# A helical minibinder against CutA, edit by edit

The starting design is a 90-residue minibinder that rests its first and third helices against the divalent-cation tolerance protein CutA from Cyanobacteriota. All structures and changes in binding described here are computed predictions, not experimental observations.

Target sequence: MADPSAIWLVLTTEADADRAGTLAEALLQRRLVACVSLTPIHSLFHWQGELTRDNEVQLLLKTSEACLEPLRLALTELHSYDTPEWVSWQVETSPAYGAWARDAVSSDALPPAVSETPESGPPAG

Starting design: QRQAWSREVWQILVRGFSEIVEAMPEIREQVRSEEEVDAVLDRLFGRVYDAVLREIEGEGEELRERARRRNERVYEAYRRRLLAALRARQ

The predicted pose of the binder on its target:
């Protein structure tokens, strides 16, 4: 049985810092993620039979299990790649961090009618 | 490259879908039937799709087909959500 309160990490990759930043801000505004970490990366992979090398930006997203479906939809809307990367796994957190993260997100299948912001500040991070 | 949309097309998608998202709370409260859900979504997503088609005018059929498929995927996901919300109220 899926645990709707579980905390999940999700990796996705954008083409550059501007696109990654825009995506991260939109996801935070929609309360689909509690936190986004942006990391410049150098990606190597085979594409159409050729070894390809790109400079990209990795996004590490922290969210609840209940937010995974609407988060995936939001990536389909906002991501600049036609088929965006989605790699996810459930994680164990300290109790205080987990509580904060769950409170920071909303799993409403549609965007909330009124913005609700958690009153407590984020943990150090 | 992983088939990223051009910056111009991408900006159209981000702006268009963000506007749709902002309108959703009011739409959810106003729709009364499946027919009204289809009508409002056709209008909203049609505007986004038309803007993309204008930007890629003169491009090949493959790019237009990708735009259509992306628009349809997002359309169907919102349709399912609006219908579920409608039925929950009844």
């Amino acid at each position: 049985m899926a645990d709707p309160s579980a905390i999940w990490l999700v990796l996705t990759t954008e083409a550059d810092a501007d696109r990654a930043g825009t995506l991260a801000e939109a996801l935070l505004q929609r309360r689909l993620v509690a936190c986004v970490s942006l990391t410049p990366i150098h990606s190597l992979f085979h594409w159409q039979g050729e070894l390809t090398r790109d400079n990209e930006v990795q996004l590490l997203l922290k969210t609840s299990e209940a937010c995974l479906e609407p988060l995936r939809l939001a990536l389909t809307e906002l991501h600049s790649y036609d088929t965006p990367e989605w790699v996810s796994w459930q994680v164990e957190t300290s109790p205080a961090y987990g509580a904060w993260a769950r409170d920071a997100v909303s799993s409403d299948a549609l965007p909330p009618a009124v913005s609700e912001t958690p009153e407590s500040g984020p943990p150090a991070g | 490259q992983r088939q990223a949309w051009s910056r111009e097309v991408w900006q159209i998608l981000v702006r268009g879908f963000s506007e749709i998202v902002e309108a959703m709370p009011e739409i959810r409260e106003q729709v009364r039937s499946e027919e009204e859900v289809d009508a409002v979504l056709d209008r909203l997503f049609g505007r986004v799709y038309d803007a993309v088609l204008r930007e890629i005018e003169g491009e090949g059929e493959e790019l237009r087909e990708r735009a259509r498929r992306r628009n349809e995927r997002v359309y169907e996901a919102y349709r399912r959500r609006l219908l579920a919300a409608l039925r929950a109220r009844q």

Along the binder's first helix, W10 lies against target R19, T22 and S80, V14 against target L78, F17 against target E77, and V21 against target R30 and P111. Binder R7 forms salt bridges with target D16 and D18. From the third helix, binder R70 hydrogen-bonds to the backbone of target T76, E77 and H79, while binder V74 and Y78 flank target E77. The binder's N-terminal loop makes backbone hydrogen bonds with target S80 and D82.

Each mutant is compared with the parent sequence, meaning the best design up to that point.

## W to F at position 10

Changing W to F at position 10 leaves the prediction about level with the starting design. The smaller ring still covers target R19, T22 and S80, but lacks the indole NH for a hydrogen bond to the backbone of target L78. That bond appears dispensable. The edit is not carried forward here.

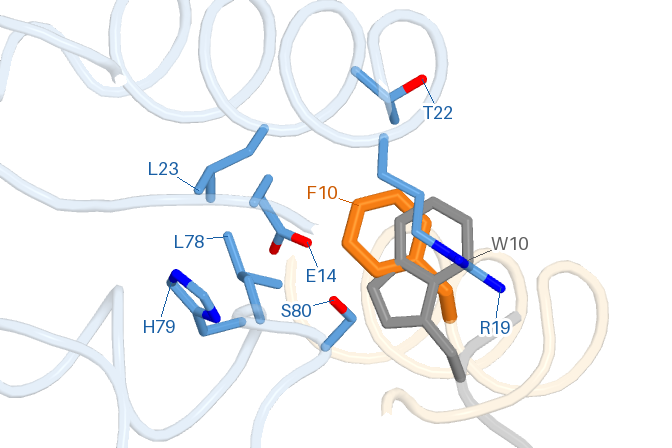
W to F at position 10, with the old side chain gray, the new one orange, and target residues including R19, T22, L78 and S80 blue. These views use one predicted model apiece and draw its polar contacts as dashes; the text goes by what most predictions agree on, which may be fewer bonds.

## V to Y at position 21

With V to Y at position 21, the modelled interaction gets stronger, and this mutant becomes the parent sequence. Valine touches target R30 and P111, whereas tyrosine here leans on R30 alone. An aromatic face plausibly suits the long, flat-tipped arginine better. Farther away, binder W5, R66 and R70 gain contacts with target D82, which may also contribute.

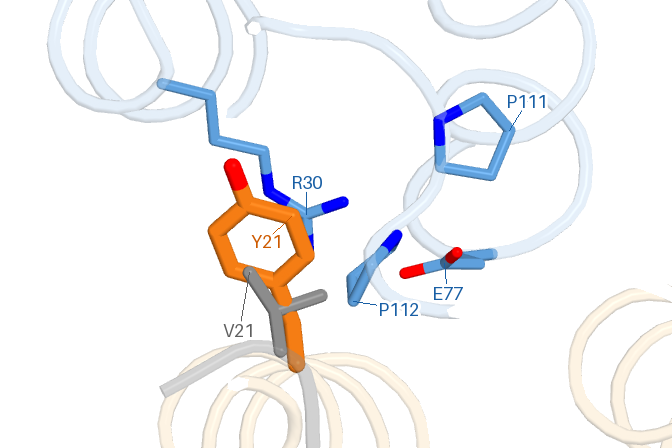
V to Y at position 21, near target R30, E77, P111 and P112.

## Y to L at position 78

The mutant with Y to L at position 78 scores far below the parent sequence and is discarded. This third-helix tyrosine both rests on target E77 and hydrogen-bonds to it. Leucine, shorter and without a hydroxyl, only grazes target L73 and E77, and binder R70 loses its salt bridge to target D82. The site seems to need reach, a polar tip, or both.

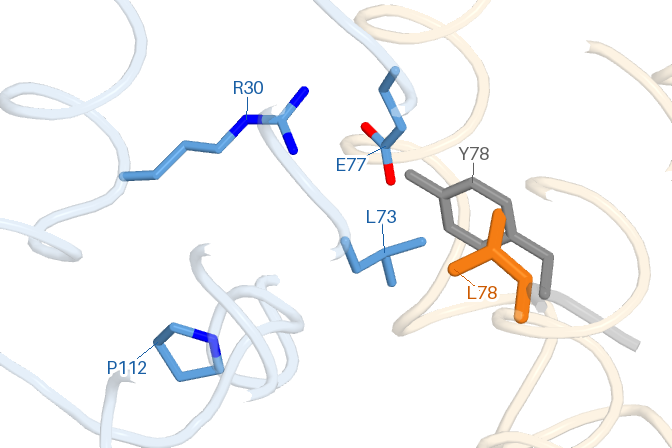
Y to L at position 78, with target R30, L73 and E77.

## R to K at position 70

R to K at position 70 makes little difference to the prediction, so arginine stays. Arginine bonds to the backbone of target T76, E77 and H79 and pairs with target D82. Lysine keeps the bond to T76 and lies along E77. A long, positively charged donor apparently suffices in this setting, even with a sparser network.

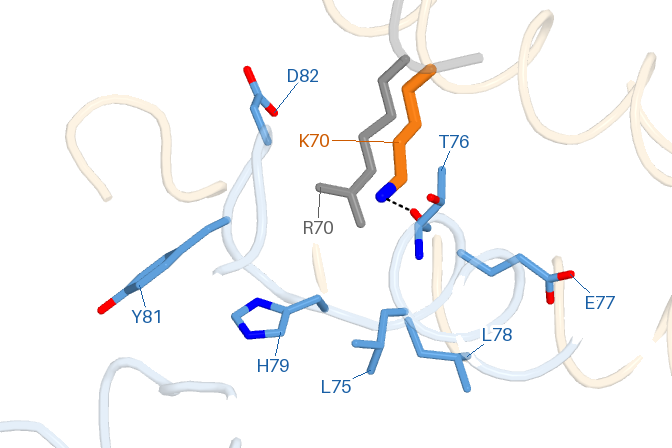
R to K at position 70, beside target T76, E77, H79 and D82.

## W to F at position 10, alongside Y21

Made in the parent sequence that carries Y21, W to F at position 10 comes out ahead in the prediction and is kept. The ring again holds target R19, T22 and S80 while giving up the bond to target L78. Binder Q11 and V14 gain contacts with target T22, and binder W5 settles against target S80.

A smaller ring may let its neighbours sit closer. However, similar shifts accompany the neutral result in the starting design, so the contacts do not fully explain why the background matters.

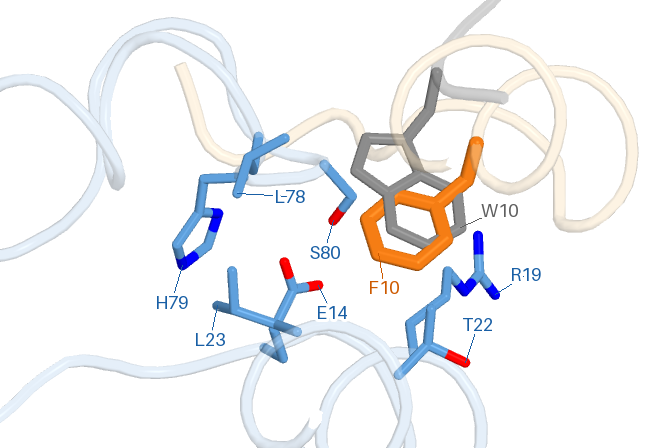
W to F at position 10, among target R19, T22, L78 and S80.

## V to K at position 74 and A to D at position 88

Together, V to K at position 74 and A to D at position 88 score far below the parent sequence, and neither is kept. Binder V74 sits against target E77 beforehand, while A88 has no lasting contact. The mutant cannot be placed reliably on the target, so there are no new contacts to interpret. Crowding by the longer lysine is a reasonable suspicion, but the edits are not separated.

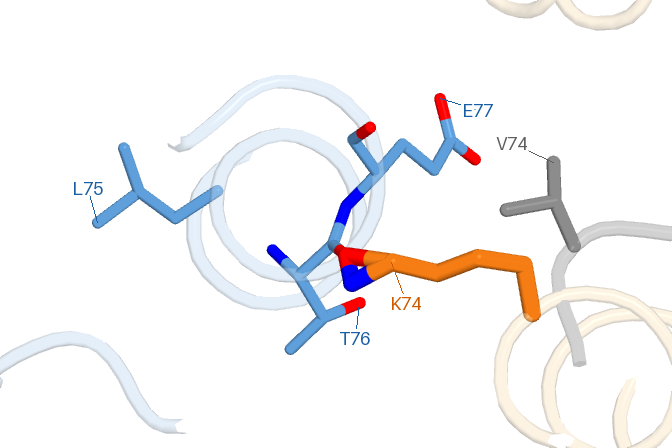
V to K at position 74, with target L75, T76 and E77.

## R to I at position 80

The modelled interaction is essentially unchanged by R to I at position 80, and the parent sequence stands. Neither side chain engages the target steadily from this third-helix site, which probably explains why trading a charge for a hydrophobic group matters so little.

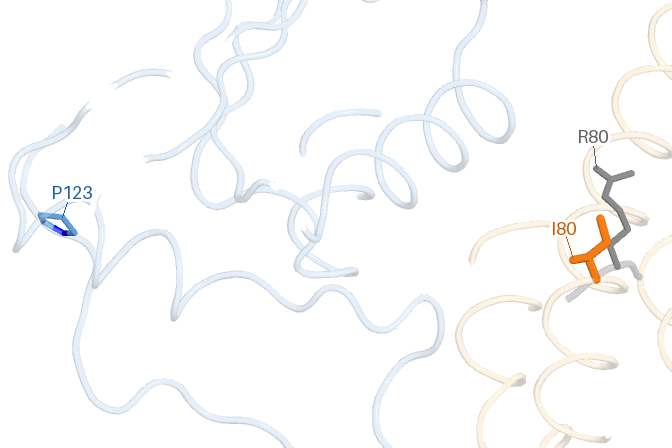
R to I at position 80, with target P123.

## R to L at position 66

After R to L at position 66, the modelled interaction gets weaker, and the edit is dropped. From the third helix, arginine forms a salt bridge with target D82 and a hydrogen bond to the backbone of target S80. Leucine can make neither and merely brushes D82. Binder R73 picks up a salt bridge to that aspartate, apparently without making good the loss.

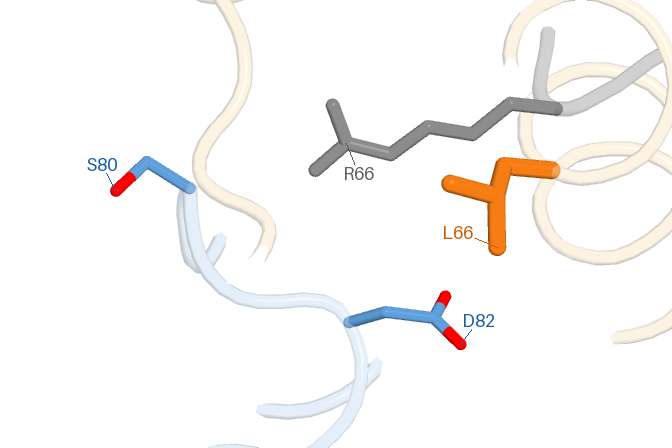
R to L at position 66, near target S80 and D82.

## A to E at position 88

A to E at position 88 scores on a par with the parent sequence and is not adopted. Near the end of the third helix, neither alanine nor glutamate holds a target contact. This tolerance of an acid adds to the suspicion that lysine at position 74 harms the earlier double mutant, although glutamate is an imperfect stand-in for aspartate.

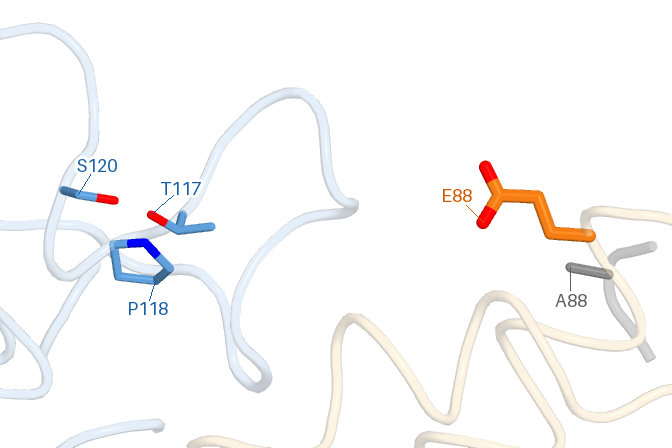
A to E at position 88, with target T117, P118 and S120.

## A to G at position 88

With A to G at position 88, the prediction hardly moves, and alanine remains. Glycine likewise finds no stable partner on the target. It generally destabilizes helices, but may cost little this close to the end of the chain.

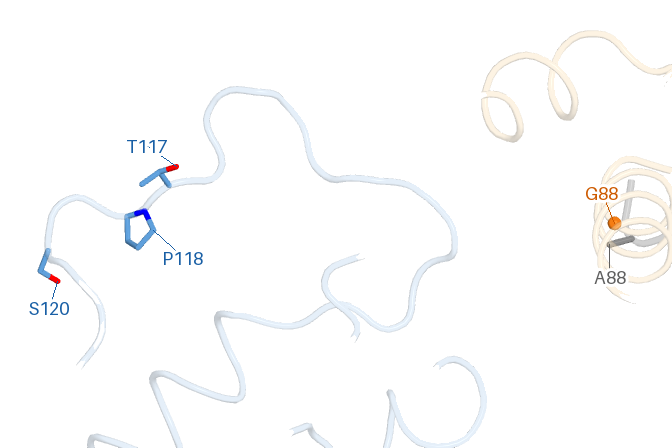
A to G at position 88, with target T117, P118 and S120.

## E to R at position 22 and Q to I at position 90

The mutant combining E to R at position 22 with Q to I at position 90 comes out behind in the prediction and is set aside. Binder E22, in the first helix, has a glancing contact with target Q29 that arginine does not maintain. The terminal residue has no steady contact in either form. These small differences do not explain the decline or identify the edit responsible.

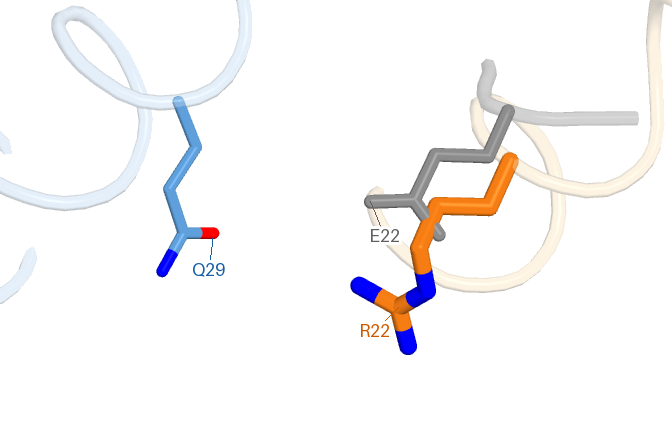
E to R at position 22, near target Q29.

## Y to A at position 21

Y to A at position 21 makes the modelled interaction much weaker, so tyrosine is retained. Where the ring lies against target R30, alanine's methyl group scarcely reaches it. Taken with tyrosine's advantage over valine, this suggests that the site rewards a side chain large enough to cover the arginine.

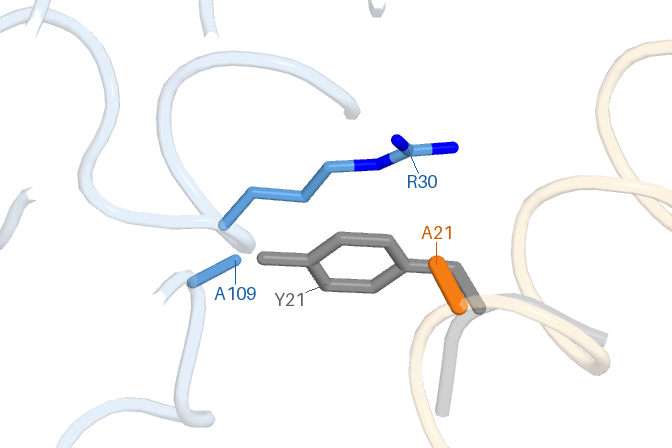
Y to A at position 21, with target R30 and A109.

## F to K at position 17

Changing F to K at position 17 puts the mutant far behind in the prediction, and the parent sequence is unchanged. Phenylalanine presses against target E77, while lysine only skims target R30, E77 and L78 and forms no salt bridge. A nearby glutamate need not favor a positive charge: its methylene groups also offer a packing surface, which the ring seems to use.

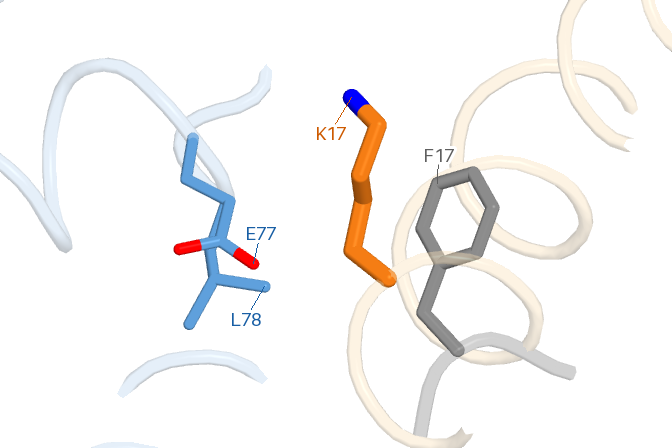
F to K at position 17, beside target E77 and L78.

## W to L at position 5 and Q to L at position 11

The pair W to L at position 5 and Q to L at position 11 scores above the parent sequence, and both edits are carried forward. In the binder's loop, L5 preserves tryptophan's contact with target S80 and its backbone hydrogen bonds to target R19 and S80. In the first helix, L11 gives up glutamine's hydrogen bond to target T22 and touches it only lightly.

Binder F17 gains contact with target L78, and leucine's preference for helices may help at position 11. The contacts offer no clear cause, however, and neither edit can take the credit alone.

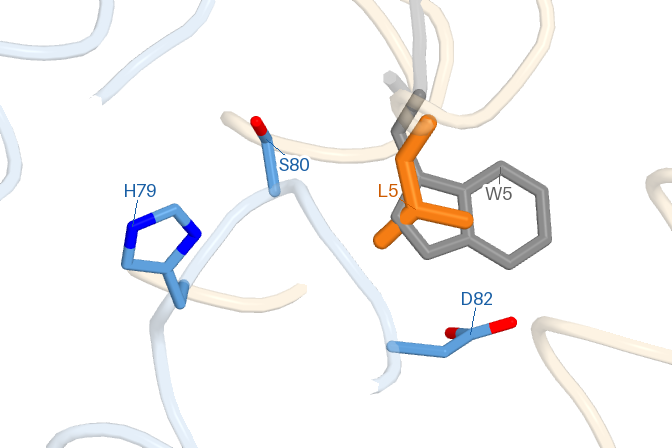
W to L at position 5, with target H79, S80 and D82.

## R to H at position 70

The modelled interaction gets far weaker with R to H at position 70, which is rejected. In this parent sequence, arginine bonds to the backbone of target E77, H79 and Y81 and pairs with target D82. Histidine retains only the bond to E77. Because lysine is tolerated in an earlier parent sequence, the likely shortcomings are histidine's shorter reach and mostly neutral state.

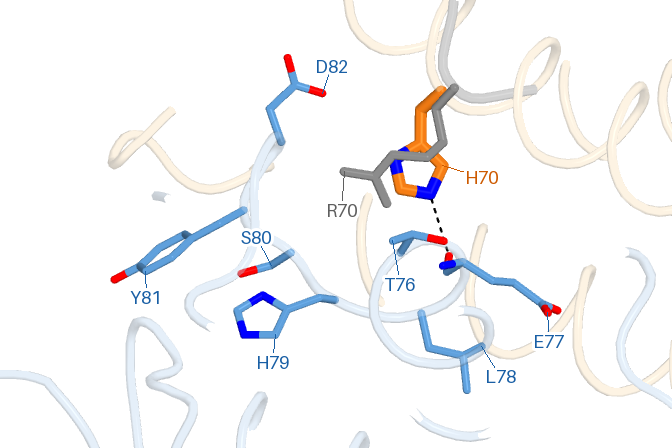
R to H at position 70, among target E77, H79, Y81 and D82.

## Q to V at position 1 and S to E at position 6

Combining Q to V at position 1 with S to E at position 6 gives a mutant that scores far below the parent sequence and goes no further. Before and after, position 1 has no steady contact and position 6 only brushes target R19. Yet the binder shifts: its A4 leaves target Y81, and its L5 loses the backbone bonds to target R19 and S80. Disturbance of this loop probably accounts for the drop, though either edit could be the trigger.

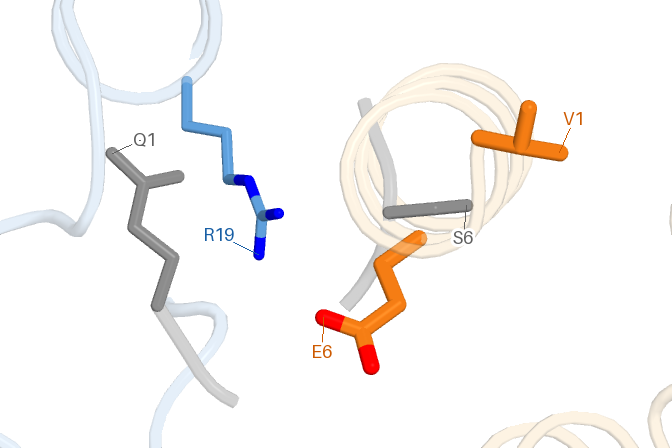
Q to V at position 1 and S to E at position 6, with target R19 and the old binder overlaid on the new pose.

## F to Y at position 10

F to Y at position 10 comes out behind in the prediction, so phenylalanine stays. Tyrosine keeps the contacts with target R19, T22, H79 and S80, and adds packing and a backbone hydrogen bond at target L78. Meanwhile, binder F17 loses its hold on L78. Like tryptophan, tyrosine gains no advantage from that bond, perhaps because fitting a polar group here compromises neighbouring packing.

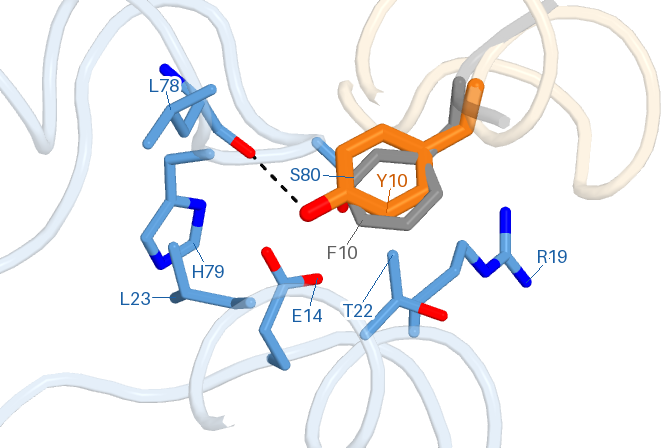
F to Y at position 10, with target R19, T22, L78, H79 and S80.

## Q to D at position 3 and R to M at position 70

With Q to D at position 3 and R to M at position 70, the modelled interaction gets much weaker, and both edits are dropped. Glutamine sits loosely near target W47 and S80 to D82, whereas aspartate brings a negative charge close to target D82. Methionine rests on target L78 but cannot reproduce arginine's hydrogen bonds or its salt bridge to D82. Both changes look ill-suited to this acidic site, and their shares cannot be separated.

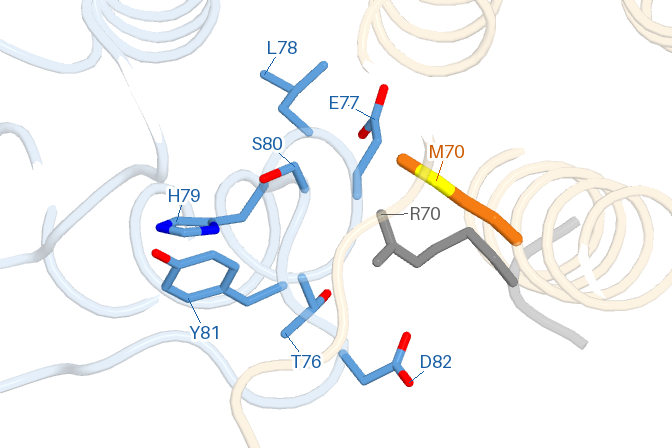
R to M at position 70, near target E77, L78, H79 and D82.

## F to W at position 10 and Y to V at position 21

Restoring two starting residues, through F to W at position 10 and Y to V at position 21, scores below the parent sequence, which stands. Tryptophan regains its bond to the backbone of target L78, while binder V14 loses contact with target T22 and binder F17 with target L78. Valine still meets target R30 and P111 but lacks the hydrogen bond that tyrosine now makes to the backbone of target A109. The outcome agrees with the earlier single edits without showing which reversal costs more.

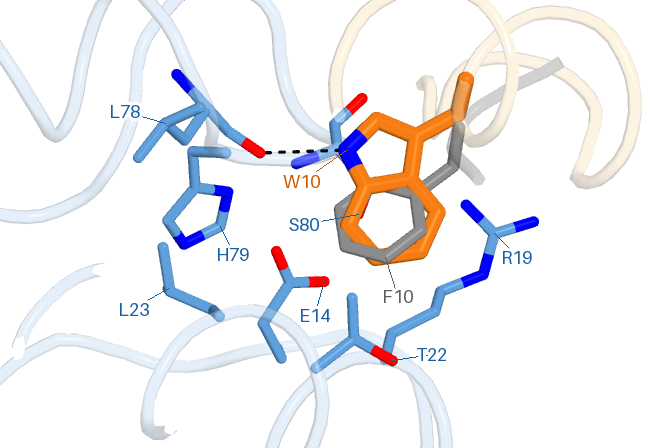
F to W at position 10, with target R19, T22, L78 and S80.

## The resulting design

The best design overall carries W to L at position 5, W to F at position 10, Q to L at position 11 and V to Y at position 21. It scores far above the starting design, and its interface is predicted with confidence.

Final sequence: QRQALSREVFLILVRGFSEIYEAMPEIREQVRSEEEVDAVLDRLFGRVYDAVLREIEGEGEELRERARRRNERVYEAYRRRLLAALRARQ

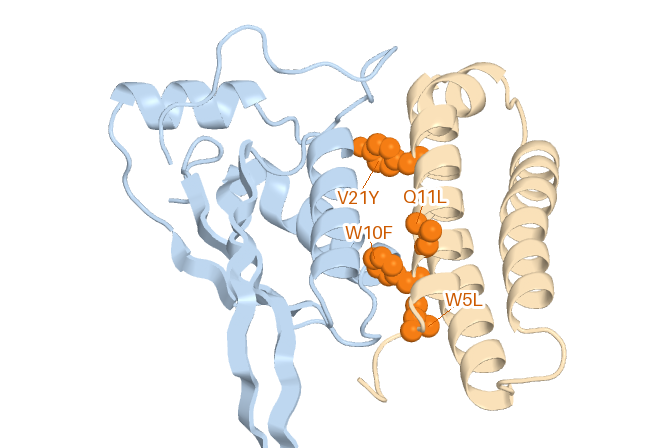
The whole final complex, with the target pale blue, the binder pale orange and side chains that differ from the start as orange spheres.

## What CutA wants from a binder

Along the binder's first helix, the predictions favor a row of aromatic side chains: F10 against target R19, T22, H79 and S80, F17 over target E77 and L78, and Y21 against target R30 and P111. On the third helix, they favor Y78 for packing and hydrogen bonding with target E77, and R66 for pairing with target D82. Binder position 70 calls for a long, positive donor directed at the target backbone, with lysine matching arginine in the one setting tested. Leucines at binder positions 5 and 11 are favored as a pair, while positions 80 and 88 tolerate the single edits tried.

The predictions argue against tyrosine at binder position 10, lysine at 17, alanine at 21, leucine at 66 or 78, and histidine at 70. Less certainly, since the evidence comes from paired edits, they discourage lysine at binder position 74, an acid near target D82, and changes that pull the binder's N-terminal loop away from target R19 and S80.